# Tuning a minibinder against a heavy-metal-associated domain

The target is a heavy-metal-associated domain-containing protein from Pseudoflavonifractor, possibly just one domain of it. The site covers the edge and face of its β-sheet and the helix alongside. The 81-residue minibinder pairs its first strand with that edge and lays its second helix across the face.

Target sequence: MDSQHAYFSIANLNGTRGAAQIMQQLNTTPGVLSVQVSIRRQQVAVQYDASGIQQPQIRQKLSDMGYQSSTALSF

Starting binder: MNKKKKKIEVLISGVFNDDKGRNILPPKEVVFDASEKGARKALKEIMASVKNASPEQQKEFKKMVKKFLKEALEEVKEEED

The two are predicted to dock like this:
């Protein structure tokens, strides 16, 4: 397992309902290991297995749900 | 000012694979006080939700969640200035 982390800024995150939708959809995506969402920061953190999925596919999943996302810089 | 302490709201979930198959922690809303004590309490609550995951999966999840909560806390503290 090649665990990696990605952070995405979501321009149109719709509060708790939007965050739960993102988590439910990402949790059913093969290769995704965990998801954390900060509604206040409009940021999604995704832990994933890089041998099974990569960042462009995760970002495409967000886009399929209707979200505009960009890679966030981590601290 | 005699305002209530700020609260931080995050959603946490995880997917853990083991010998019994794929296990999903459904999205969990966690609200905690914007303080180190609040963040530690939130982390403890979150980790209780993944006790069925392997020790290695729990360790990696804890690392990521701990960092995520710390960053959210620090951002709120800076905004209060």
């Amino acid at each position: 397992m090649d665990s990696q982390h990605a952070y995405f800024s979501i321009a149109n995150l719709n509060g708790t309902r939007g965050a739960a939708q993102i988590m439910q959809q990402l949790n059913t995506t093969p290769g995704v290991l965990s998801v954390q969402v900060s509604i206040r920061r409009q940021q999604v953190a995704v832990q994933y297995d890089a041998s099974g999925i990569q960042q462009p596919q995760i970002r495409q999943k967000l886009s399929d749900m209707g979200y505009q996302s960009s890679t966030a810089l981590s601290f | 000012m005699n305002k209530k302490k700020k609260k931080i709201e995050v959603l946490i979930s995880g997917v853990f694979n083991d010998d019994k198959g794929r296990n999903i922690l459904p999205p969990k809303e966690v609200v905690f006080d914007a303080s180190e004590k609040g963040a530690r309490k939130a982390l403890k609550e979150i980790m209780a939700s993944v006790k069925n995951a392997s020790p290695e999966q729990q360790k990696e999840f804890k690392k990521m969640v701990k960092k995520f909560l710390k960053e959210a806390l620090e951002e709120v503290k800076e905004e209060e200035d």

All structures and outcomes here come from comparing computed models of the complex, and none is measured.

## The second helix and second strand

Trial 1 is Val76Ala, trimming a side chain in the binder's second helix that rests against target Arg40. The predicted effect on binding is roughly neutral, and the swap is not kept. The variant cannot be placed reliably, so I would not conclude that the valine is dispensable.

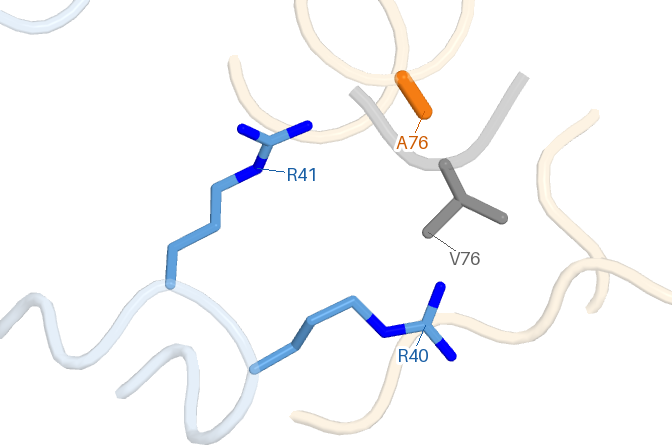
Val76Ala near target Arg40 and Arg41, with the old side chain gray, the new one orange and target residues blue. The close-ups each come from a single predicted structure, whose polar contacts are dashed; only those that persist from model to model count as bonds in the text.

Trial 2, Phe61Trp, enlarges a ring on the same helix that lies against target Ser34. The predicted outcome is a loss of affinity, so Phe61 stays. Tryptophan may be too bulky here, but without a trustworthy pose that is a guess.

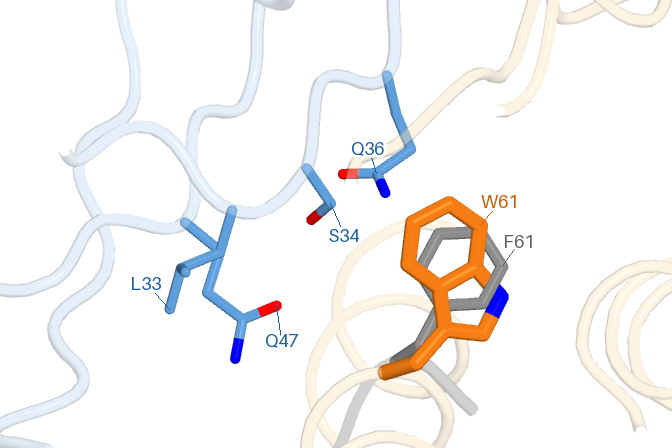
Phe61Trp beside target Leu33, Ser34, Gln36 and Gln47.

Trial 3 combines Arg22Tyr and Glu79Gln. Binder Arg22, on the second strand, hydrogen-bonds to the backbone of target Asn27, while Glu79, on the second helix, forms a salt bridge with target Arg40. The pair makes for a worse binder in the prediction and is dropped. Its placement is uncertain, and either swap could be responsible, since each alters a polar contact.

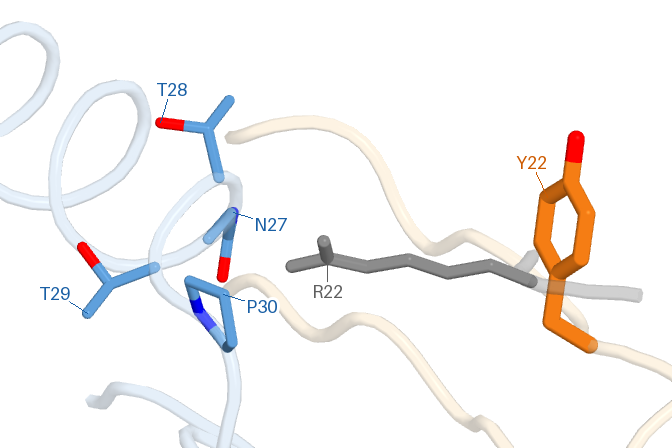
Arg22Tyr, overlaid on the earlier design's pose, near target Asn27, Thr28, Thr29 and Pro30.

Trial 4 is Met64Ala. This methionine reaches from the second helix to target His5, Gln36, Ala45, Val46 and Gln47. I'd call the swap a big winner for predicted binding, and it gives the best design so far. Ala64 only grazes target His5, Gln36 and Gln47, and binder Arg22 loses its hydrogen bond. Since less contact does better, my inference is that methionine crowds the sheet, whereas small, helix-friendly alanine lets the helix settle.

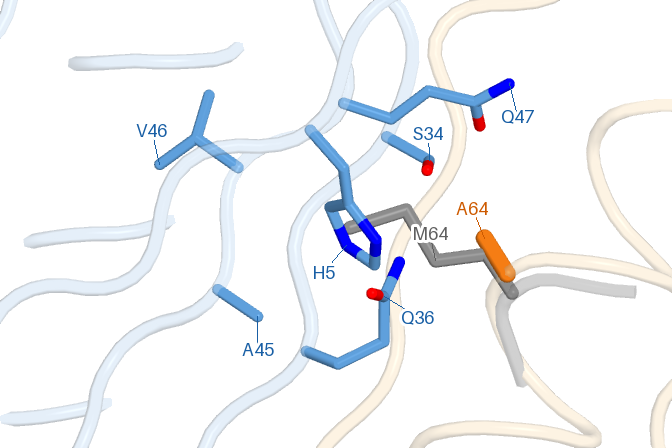
Met64Ala facing target His5, Gln36, Ala45, Val46 and Gln47.

## The first strand and its neighboring helix

Trial 5 puts Ile12Gln and Gly14Gln into the binder's first strand, where Ile12 leans on target Gln36 and Gly14 skims target Leu33 and Ser34. Relative to the best design so far, the modelled interaction is far weaker, and neither swap is kept. No dependable pose emerges. Lost hydrophobic packing at position 12 and crowding at 14 are both plausible.

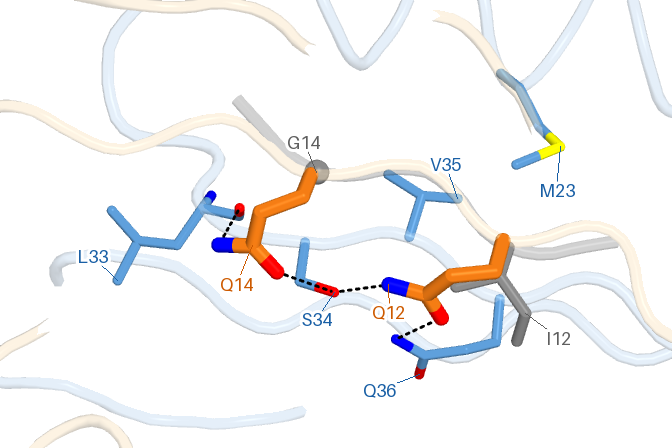
Ile12Gln and Gly14Gln with target Met23 and Leu33 through Gln36.

Trial 6 is Ser13Gly. Binder Ser13 hydrogen-bonds to target Asn27 and pairs backbone to backbone with target Val35. The computed effect is unfavorable for binding, so serine stays. Glycine retains the pairing but loses the Asn27 bond, and binder Leu11 slips off target Thr16 and Met23. The missing hydroxyl and a floppier strand probably both matter.

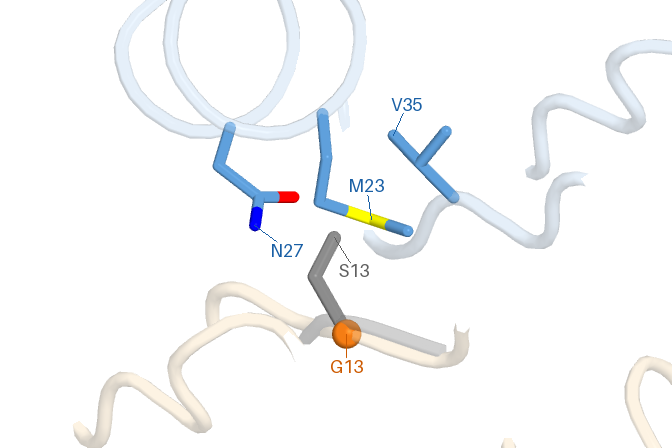
Ser13Gly beside target Met23, Asn27 and Val35.

Trial 7 pairs Gly14Ala with Glu60Arg. Both old residues make only glancing contact, Gly14 with target Leu33 and Ser34, and Glu60, on the second helix, with target Ser3 and Gln47. The predicted outcome is a gain of affinity, and both swaps carry forward. Ala14 sits against target Ser34, while Arg60 meets target Met1 and makes a backbone hydrogen bond to Gln47. Binder Glu71 also picks up target Tyr7. A stiffer strand or a better-anchored helix could explain the gain, but the two swaps are not separated.

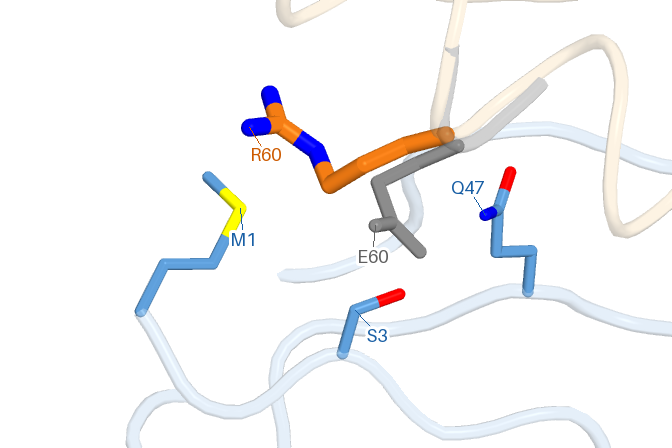
Glu60Arg near target Met1, Ser3 and Gln47.

Trial 8 tries Ser13Gly on this updated binder, where the serine touches target Met23 besides bonding to Asn27 and Val35. It makes for a far worse predicted binder and is discarded. Of those contacts only the Val35 pairing survives. Binder Arg60 also loses its bond to target Gln47, and binder Ala64 leaves target His5, suggesting that loosening the strand disturbs the helix too.

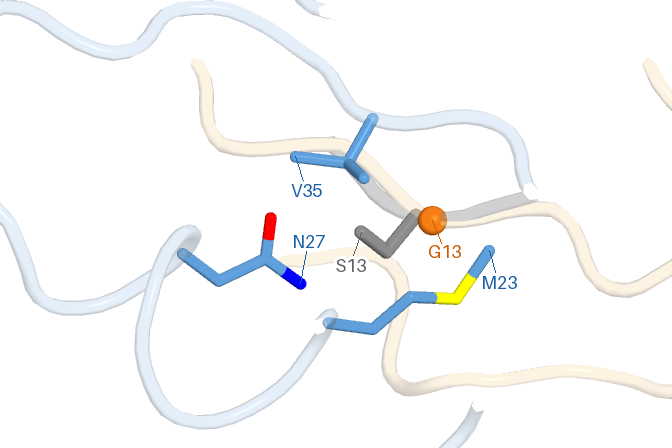
Ser13Gly with target Met23, Asn27 and Val35.

Trial 9 is Ala72Gln, at a second-helix position that just brushes target Arg41. I'd call it a winner for modelled binding, and it joins the best design so far. Gln72 lies along target Arg41 and hydrogen-bonds to it and to Gln43. Binder Glu75 moves its salt bridge from target Arg41 to Arg40, and binder Lys6 no longer sits near Arg40's like charge. Glutamine seems to supply the reach and polarity this patch can use.

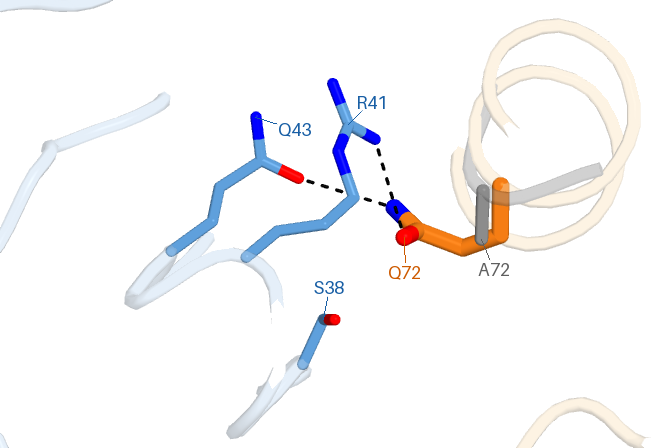
Ala72Gln among target Ser38, Arg41 and Gln43.

## The strand pairing beside target Asn27

Trial 10 makes Ser13Gly with Gln72 in place, the serine still contacting target Met23, Asn27 and Val35. Relative to the best design so far, the predicted interaction is far weaker, and serine is retained. Glycine holds only the backbone pairing. Binder Leu11 trades target Ile39 for Ala20, and binder Arg22 loses a bond it had regained to target Asn27. Fresh packing by binder Val10 and Val65 apparently cannot compensate.

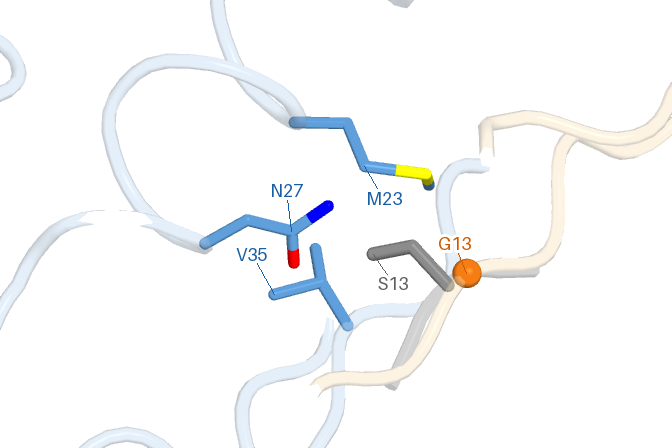
Ser13Gly opposite target Met23, Asn27 and Val35.

Trial 11 is Val15Pro. This first-strand valine rests on target Asn27 and shares a backbone hydrogen bond with target Leu33. The expected effect on binding is unfavorable, so the swap is dropped. Proline touches both residues but loses the hydrogen bond, which fits its lack of a backbone NH. Binder Arg22, Ala64 and Phe68 also shed contacts.

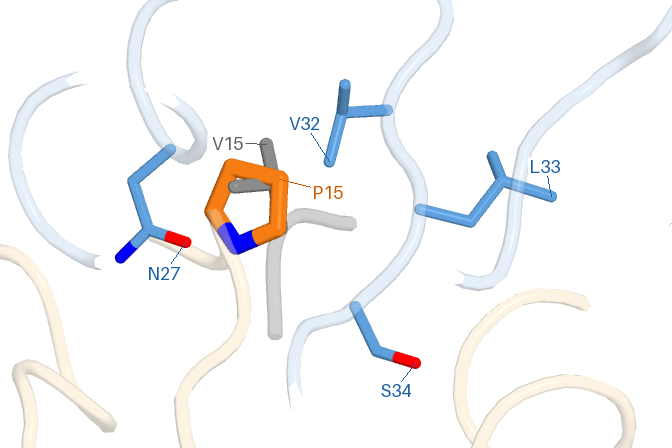
Val15Pro near target Asn27, Val32, Leu33 and Ser34.

Trial 12, Val15Met, replaces the same valine between target Asn27 and Leu33. The predicted outcome is a loss of affinity, and Val15 stays. Methionine keeps both local contacts, so they do not explain the result. Both replacements do cost binder Arg22 its bond to target Asn27, and β-branched valine may simply hold this strand in better shape.

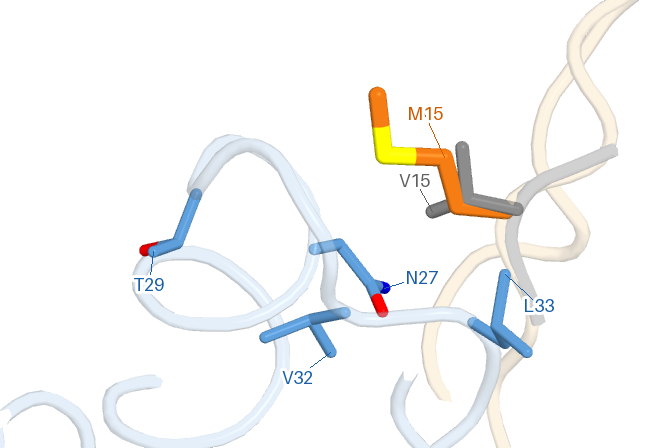
Val15Met near target Asn27, Thr29, Val32 and Leu33.

Trial 13 combines Ser13Gly and Val15Pro, changing residues that both contact target Asn27 and pair with target Val35 and Leu33, respectively. In the model this makes for a far worse binder, which is set aside. The hydrogen bonds to Asn27 and Leu33 vanish as they do in the single swaps, so neither change appears to rescue the other.

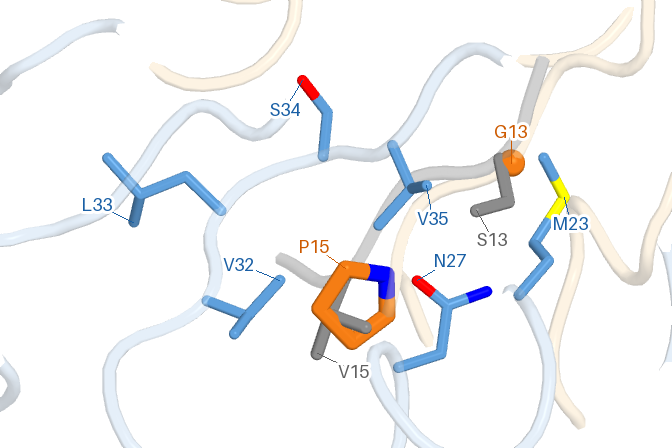
Ser13Gly and Val15Pro with target Met23, Asn27 and Val32 through Val35.

## Around the rim of the interface

Trial 14 is Arg60Thr. The binder's arginine contacts target Met1 and Ser3 and has its backbone hydrogen bond to Gln47. I'd call the swap about neutral for predicted binding, and Arg60 remains. Threonine gives up Met1, keeps the other contacts and adds a hydrogen bond to target Gln47. A long, positively charged side chain therefore seems unnecessary here.

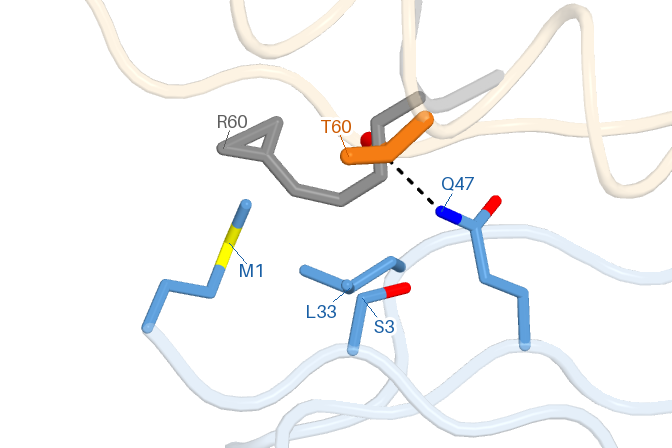
Arg60Thr beside target Met1, Ser3, Leu33 and Gln47.

Trial 15 brings Ala14Arg and Ile24Leu. Binder Ala14 sits on target Ser34, while Ile24, on the second strand, hardly reaches target Asn27. Relative to the best design so far, the computed interaction is far weaker, and both are discarded. Neither new residue holds a steady contact, and binder Val15 loses its backbone bond to target Leu33. I suspect arginine's bulk disrupts the strand pairing, though leucine could contribute.

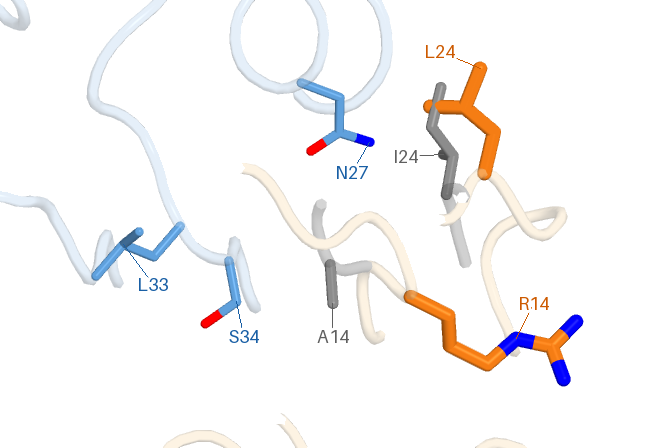
Ala14Arg and Ile24Leu around target Asn27, Leu33 and Ser34.

Trial 16 is Pro27Met, in a binder loop lying against Ala20, Met23 and Gln24 of the target helix. The predicted effect on binding is about neutral, so proline stays. Methionine keeps Ala20 and Met23, and binder Pro26 gains a backbone hydrogen bond to target Asn27, while binder Leu11 and Ala14 lose some packing. The changes may simply cancel.

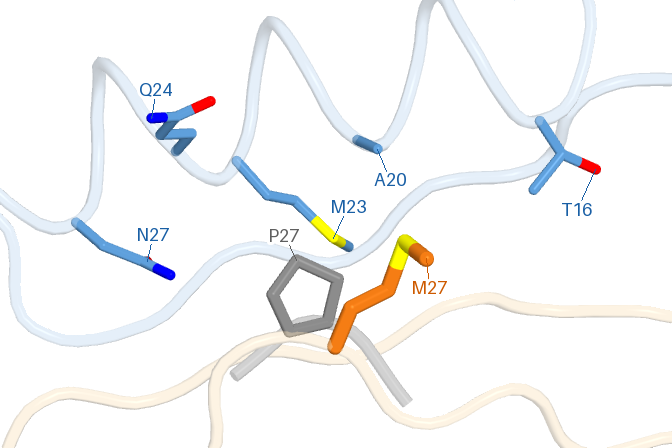
Pro27Met against target Thr16, Ala20, Met23, Gln24 and Asn27.

## The whole interface

The best design overall comes from trial 9 and carries Gly14Ala, Glu60Arg, Met64Ala and Ala72Gln. It is predicted to bind far better than the start, with a confidently modelled interface.

Final binder: MNKKKKKIEVLISAVFNDDKGRNILPPKEVVFDASEKGARKALKEIMASVKNASPEQQKRFKKAVKKFLKEQLEEVKEEED

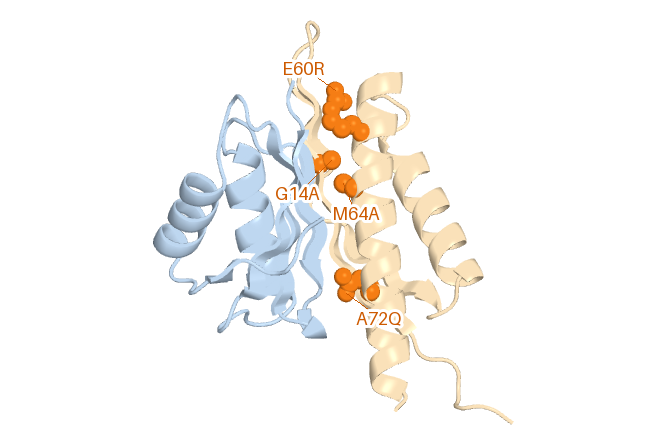
The final complex, with the target pale blue, the binder pale orange and side chains that differ from the start as orange spheres.

The predictions favor a binder strand that extends the target's sheet, with Leu11, Ser13 and Val15 pairing to target Val37, Val35 and Leu33. Position 13 suits serine, which reaches target Asn27, and position 15 prefers valine to proline or methionine. Keeping 12 hydrophobic and 14 small looks sensible, although that evidence comes only from double swaps.

On the binder helix, the predictions favor small alanine at 64 and hydrogen-bonding glutamine at 72. Phe68, never varied, covers the sheet face, and acidic Glu75 and Glu79 meet target Arg40. Binder position 60 accepts arginine or threonine, and loop position 27 proline or methionine. The things to avoid, by these predictions, are glycine at 13, tryptophan at 61, methionine at 64, and changes that break the backbone pairing along the sheet edge.